The target is a DUF3450 domain-containing protein from Priestia.

Target sequence: MKENNIKNLEYEIIKKHEKLFVKKLDLESEANRLMLEINLLDAQHTLHKVNQLNRQIDDIISEMDYLKQALEAISKIYQSIPNFTTAVDFKRNLTEFS

Starting minibinder: MREKLEVLWNGLKVFARNARARNPEASRLLGKLAEGFARVASNERLVERMDRAYEEYVRGVRSGRPDLEKAIRDLEEILSELEALA

The predicted pose of the binder on its target:
Amino acid sequence: MKENNIKNLEYEIIKKHEKLFVKKLDLESEANRLMLEINLLDAQHTLHKVNQLNRQIDDIISEMDYLKQALEAISKIYQSIPNFTTAVDFKRNLTEFS
Amino acid sequence: MREKLEVLWNGLKVFARNARARNPEASRLLGKLAEGFARVASNERLVERMDRAYEEYVRGVRSGRPDLEKAIRDLEEILSELEALA
Repeated sequence: MKENNIKNLEYEIIKKHEKLFVKKLDLESEANRLMLEINLLDAQHTLHKVNQLNRQIDDIISEMDYLKQALEAISKIYQSIPNFTTAVDFKRNLTEFS
Repeated sequence: MREKLEVLWNGLKVFARNARARNPEASRLLGKLAEGFARVASNERLVERMDRAYEEYVRGVRSGRPDLEKAIRDLEEILSELEALA
């Protein structure tokens, strides 16, 4: 029961990381397109949009790093306590990082 | 002034991200950044340094061995020096 809940949590973390990675690639492609299509000094509105995209990309990278750390913590728990790390302790750690 | 510097720093972010991912578009992004820099910077020495950094990076790409971290460092130093003059 607890092992199944932990595996479900791992799966959801991996899925979220994959979705964030795809979103990051889409935002990066849009930022590249905007930069290549404009004169930097003549199109402040478009360059403001690039700034917004860069901020979103940075936020995604931070969240992906957090999710990677969560997966590493799960792996360490499996190695340290073969049967159990309680789902409560793991959920508490994620909540504090959020 | 400050807006133009922010634009240049954001352009450097876009270049650096693509250079580290080995995206061939990185050379074009750096070219656009160098064009924008030349229109903002009144200091001809800084413009020459930016053009040299661009040419060095492109030369490395043509030879198959760009020194992307050197290019990023050079740009950071140039933009920091432009900020210091502002």

All structures and effects on binding here were computed, not measured.

## Mutant 1

With E6->A and L29->F, the binder was predicted to bind less avidly than the starting design, the initial reference. In helix 1, E6 had hydrogen-bonded to target N51; in helix 2, L29 had nestled against target N32, M35 and L36. Alanine cannot make that bond and phenylalanine may have been too bulky, but the mutant gave no reliable pose to check.

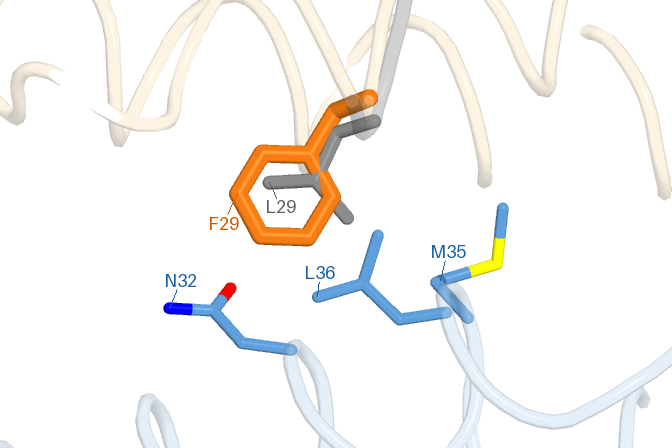
L29->F beside target N32, M35 and L36, with the old side chain gray, the new one orange and target residues blue. Here and below, any dashes link polar atoms that lie close in one sampled model; the description keeps to bonds found in a majority of the models.

## Mutant 2

As a result of E3->A and L29->F, predicted affinity decreased. Alanine removed the helix 1 carboxylate that had hydrogen-bonded to target Q44. The new contacts were uncertain, and the recurring phenylalanine was only a suspect, since it was not tested alone.

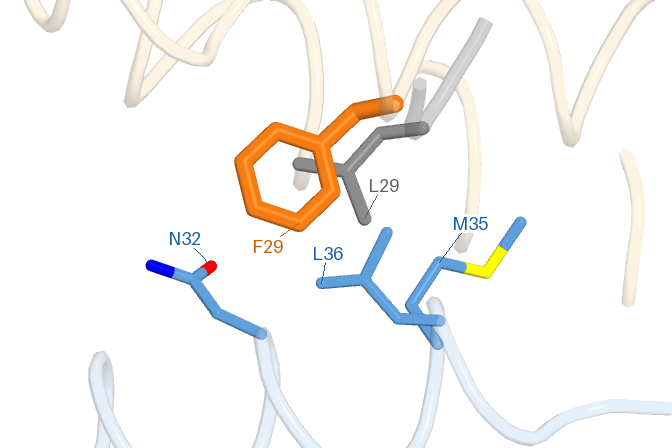
L29->F with target N32, M35 and L36.

## Mutant 3

Following N18->L and K32->V, modelled binding was far weaker. N18 in helix 1 had hydrogen-bonded to target N32, while K32 in helix 2 had lain against target L36. No dependable pose emerged, but leucine lacks the amide for that bond, and valine lacks lysine's reach.

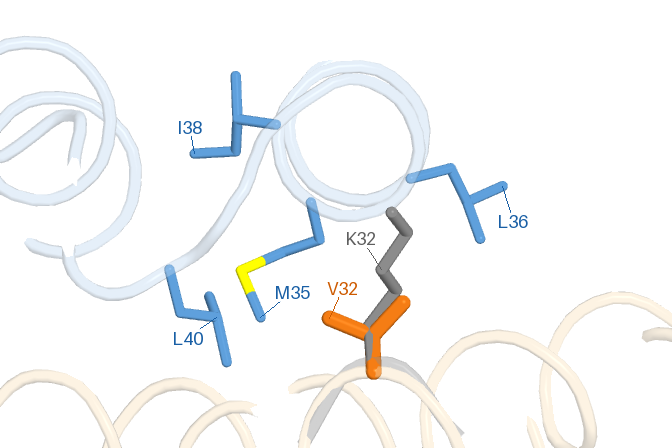
K32->V overlaid on the reference pose, near target M35, L36, I38 and L40.

## Mutant 4

The binder with V14->M and N18->Y was expected to bind far less avidly than the reference. These helix 1 positions had touched target M35 and hydrogen-bonded to target N32, respectively. Enlarging both may have crowded the interface, though the mutant could not be placed with confidence.

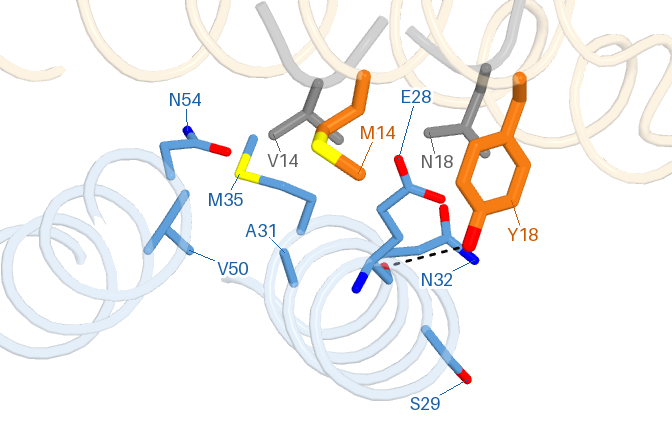
V14->M and N18->Y among target E28, A31, N32 and M35.

## Mutant 5

With N10->H and K32->Y, computed affinity fell sharply. N10, midway along helix 1, had hydrogen-bonded to target N51 and N54, and binder K32 had leaned on target L36. Rigid rings may have suited neither spot, although their placement remained unresolved.

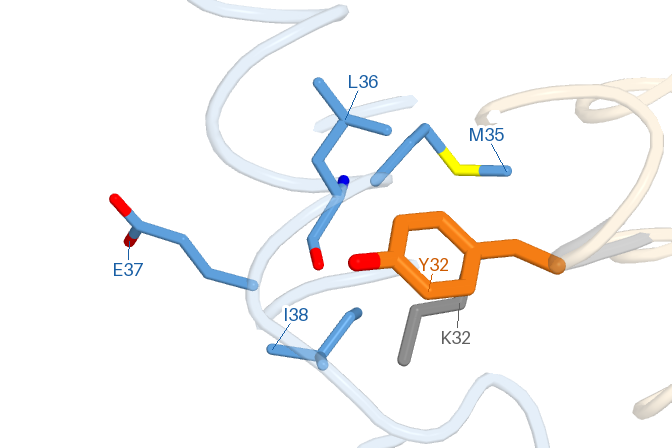
K32->Y superimposed on the reference pose, beside target M35, L36, E37 and I38.

## Mutant 6

After R17->G and K32->M, the binder was predicted to bind far more weakly. R17 in helix 1 had formed a salt bridge with target E28, touched target I57 and hydrogen-bonded to target N54. Glycine offers none of this and tends to destabilize helices. Whether methionine preserved lysine's contact with target L36 was unclear without a trustworthy pose.

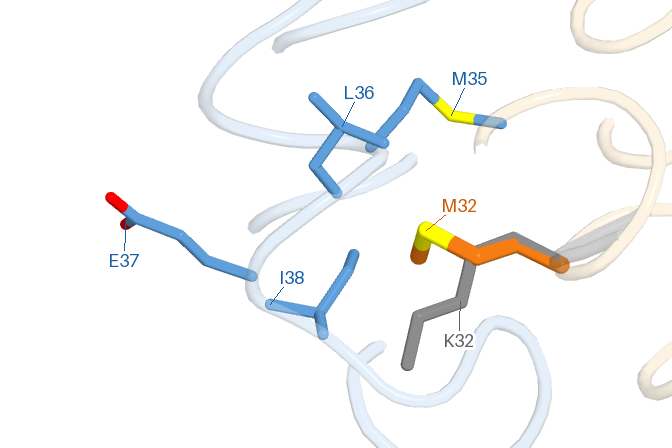
K32->M laid onto the reference pose, with target M35, L36, E37 and I38.

## Mutant 7

The mutant carrying N10->L and L12->R was expected to bind much less avidly. Leucine could not reproduce N10's side-chain hydrogen bonds to target N51 and N54. Binder L12, also in helix 1, had made no consistent target contact, so arginine there may have disturbed the fold. The binding geometry was undetermined.

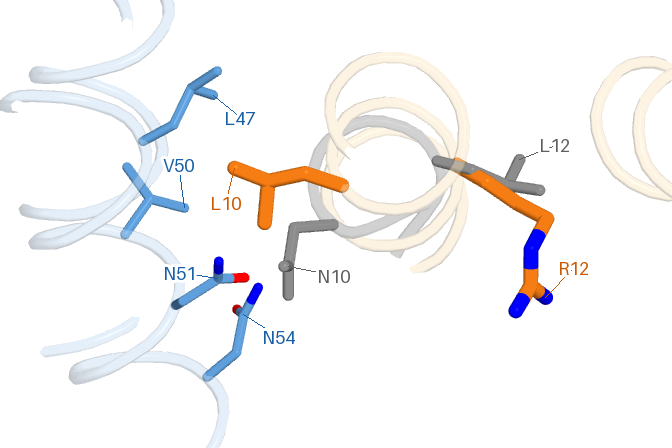
N10->L and L12->R with target L47, V50, N51 and N54.

## Mutant 8

As a result of E6->I and R17->K, predicted affinity dropped steeply. Isoleucine removed the hydrogen-bonding partner of target N51. Lysine kept the positive charge but perhaps could not span target E28 and N54 as arginine had. No convincing complex was available to confirm this.

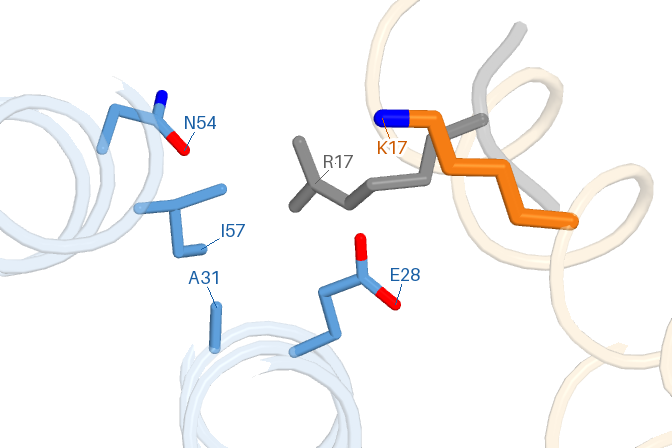
R17->K near target E28, A31, N54 and I57.

## Mutant 9

Following K13->E and L33->A, computed binding was much weaker. K13 in helix 1 had formed a salt bridge with target D58, which glutamate would probably repel. Binder L33 in helix 2 had lacked a lasting target contact but may have supported the fold. The mutant settled into no clear pose.

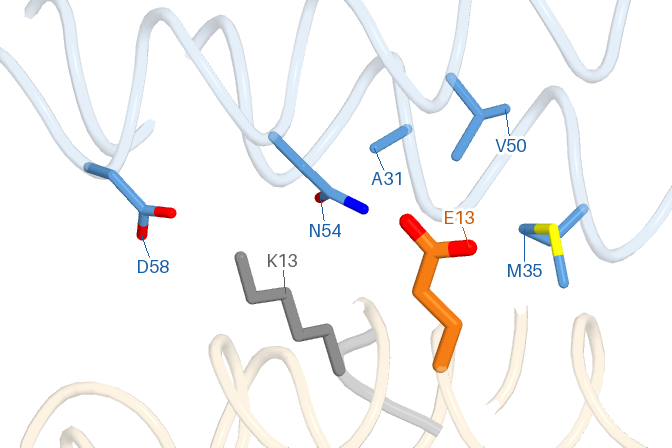
K13->E overlaid on the reference pose, near target N54 and D58.

## Mutant 10

With R28->I and L29->N, the binder was predicted to bind far less avidly. Both original helix 2 residues had rested on target L36. The new arrangement was uncertain, but shorter isoleucine and polar asparagine plausibly covered that hydrophobic patch poorly.

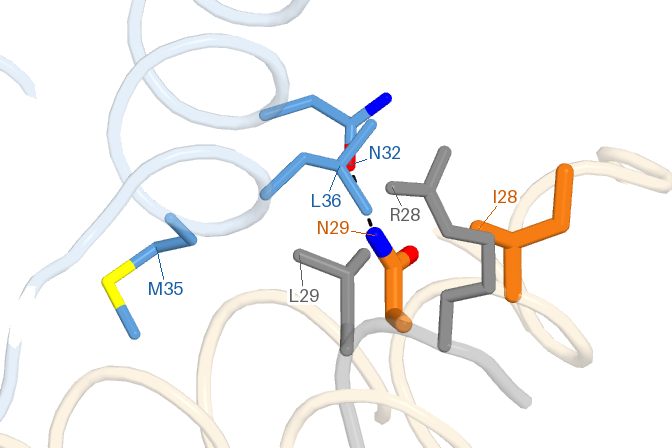
R28->I and L29->N beside target N32, M35 and L36.

## Mutant 11

The swaps K13->N and L29->F greatly decreased modelled affinity. Neutral asparagine could not keep the salt bridge to target D58. That might explain a larger loss than in the earlier L29->F mutants, although the partner swaps differed and none gave a reliable pose.

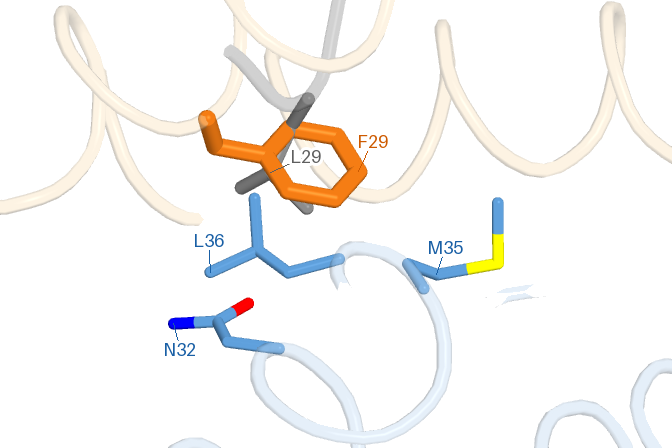
L29->F alongside target N32, M35 and L36.

## Mutant 12

After K32->E and V40->Y, predicted binding was far weaker. Glutamate shortened the side chain that had met target L36 and reversed its charge. Binder V40 in helix 2 had no regular target contact, so tyrosine may have strained internal packing. Where the mutant sat was unclear.

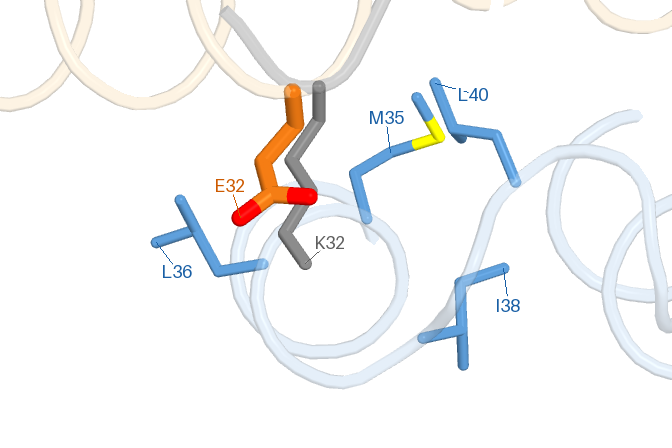
K32->E with target M35, L36, I38 and L40.

## Mutant 13

The binder with E3->Q and R17->S was expected to bind much less avidly. Glutamine could in principle still hydrogen-bond to target Q44, whereas serine was probably too short to reach target E28 and I57. This pointed toward R17, though no firm pose or single swap confirmed it.

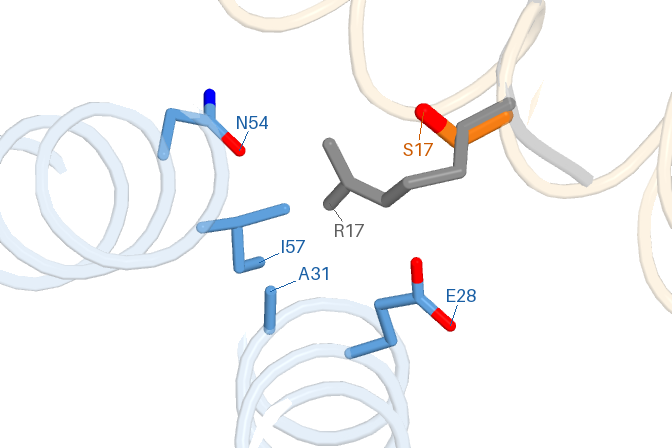
R17->S superimposed on the reference pose, with target E28, N54 and I57.

## Mutant 14

As a result of V7->K and V14->T, computed affinity decreased sharply. In helix 1, V7 had packed against target L40 and L47, and binder V14 against target M35. Adding a charge and a hydroxyl probably made those surfaces costlier to bury, though the new contacts could not be established.

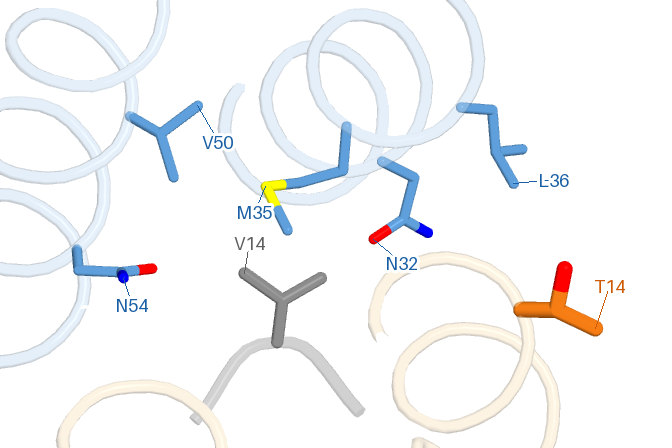
V14->T laid onto the reference pose, near target N32, M35 and V50.

## Mutant 15

Following K13->R and R28->Y, the binder was predicted to bind more weakly, so the starting design remained the reference. Arginine kept the charge that had paired with target D58, and tyrosine could conceivably have covered target L36. Without a credible pose, the contacts did not explain the loss.

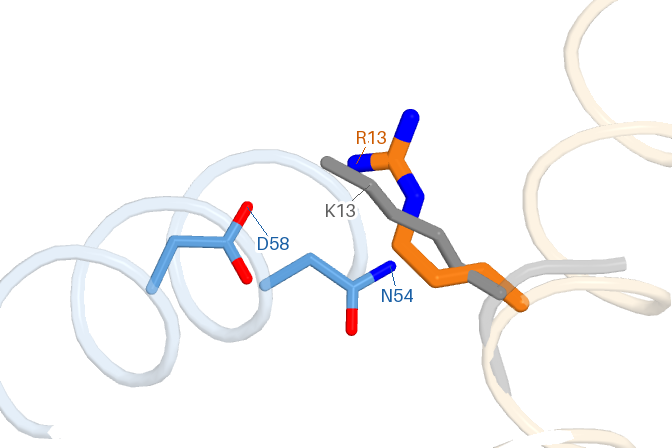
K13->R beside target N54 and D58.

## Mutant 16

With A34->R and R39->E, the binder was predicted to bind far more avidly and became the reference. Both swaps lay in helix 2. R34, like the alanine before it, made no steady target contact. Binder R39 had only grazed target N39 and L41, whereas its replacement, E39, packed against target L40.

Elsewhere, binder N10 gained contact with target L47, and binder E25 a hydrogen bond to target N32. The binder may have seated itself better overall, but neither swap could be credited alone.

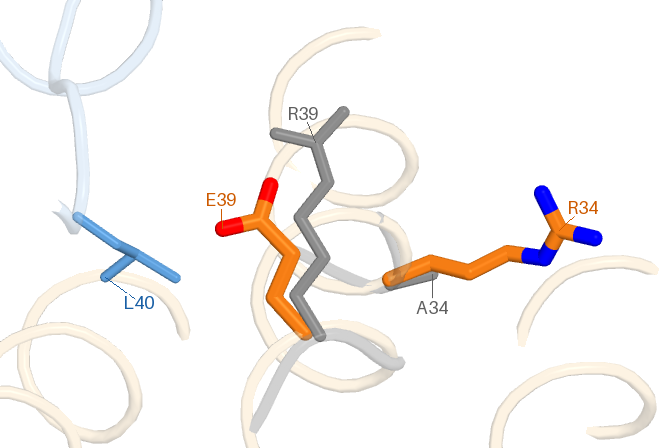
A34->R and R39->E with target L40, the old binder laid onto the new pose.

## Mutant 17

As a result of E3->I and G11->F, predicted affinity increased, and both helix 1 swaps joined the reference. I3 kept contact with target Q44 but gave up a hydrogen bond to its backbone. G11 had scarcely reached target M35, while F11 lay against target M35 and I38, plausibly filling a hydrophobic gap.

The pair came out ahead even though binder L29 lost contact with target N32, and binder K32 lost both its packing against target I38 and its hydrogen bond to that residue's backbone.

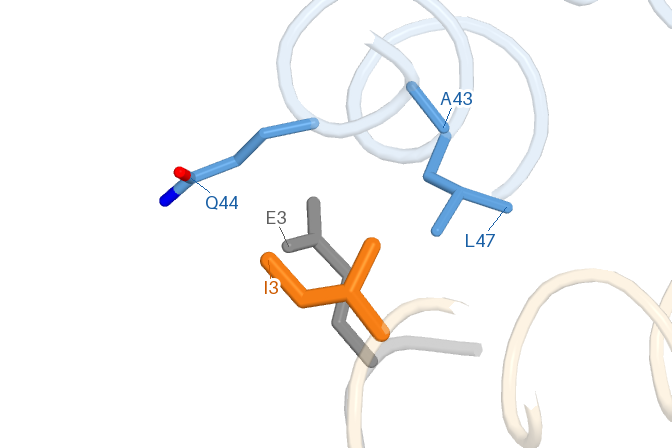
E3->I near target A43, Q44 and L47.

## Mutant 18

Following G36->V and L68->A, modelled binding was about as strong as before, and neither swap was kept. V36 in helix 2 pressed against target L40, which glycine had only brushed; position 68 in helix 4 had no consistent target contact either way. Binder R17 gained a salt bridge to target E28 and binder L29 regained target N32, while binder E25 lost target L36. These shifts brought no clear net benefit.

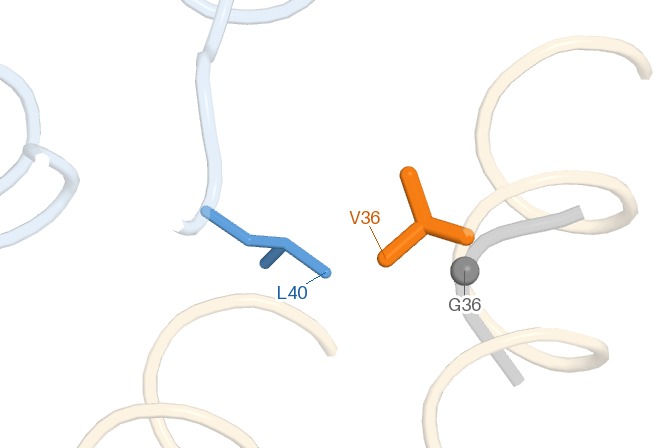
G36->V beside target L40.

## Mutant 19

The binder with V7->L and N18->A was expected to bind less avidly than the reference and was dropped. L7 touched target I38, L40 and L47, just as valine had. A18, however, lost the hydrogen bond to target N32, and binder E39 slipped off target L40. The missing amide was a plausible cause, though the larger leucine may also have contributed.

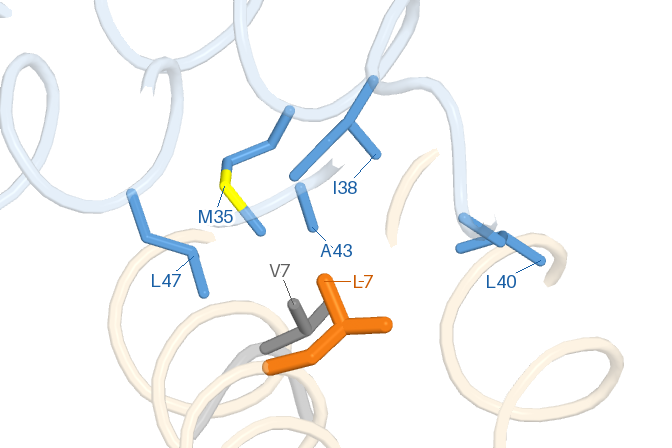
V7->L among target I38, L40 and L47.

## The overall best and its lessons

The best design was mutant 17, carrying E3->I, G11->F, A34->R and R39->E. It had a confidently modelled interface and was predicted to bind far more strongly than the starting design.

Final sequence: MRIKLEVLWNFLKVFARNARARNPEASRLLGKLREGFAEVASNERLVERMDRAYEEYVRGVRSGRPDLEKAIRDLEEILSELEALA

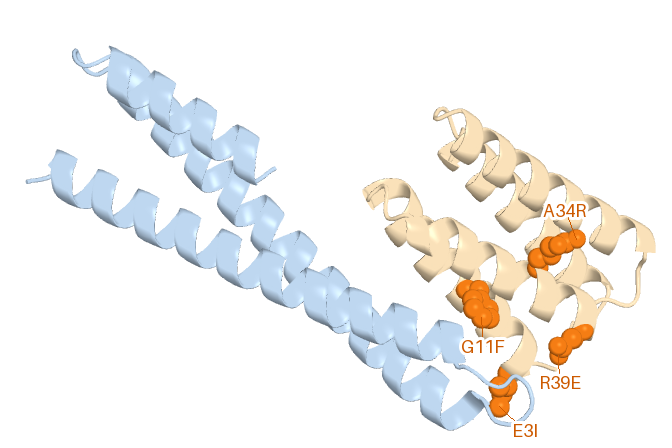
The final complex, with the target pale blue, the binder pale orange and side chains changed from the start as orange spheres.

The predictions favored hydrophobic coverage of target M35, I38, L40 and L47, supplied by binder V7 and F11, with I3 against target Q44 and a compact V14 beside target N32. From helix 2, L29 and the long side chains of E25, R28 and K32 covered target L36. Binder E39, introduced together with R34, reached target L40.

They also favored keeping the polar partners along helix 1: acidic E6 for target N51, the amides of N10 and N18 for target N54 and N32 respectively, basic K13 for target D58, and a long R17 for target E28, N54 and I57.

Because swaps always came in pairs, the warnings are inferences. The predictions argued against shortening binder R17, removing the charge of K13, replacing N10, N18 or K32, adding polarity at V7 or V14, and making L29 aromatic or polar.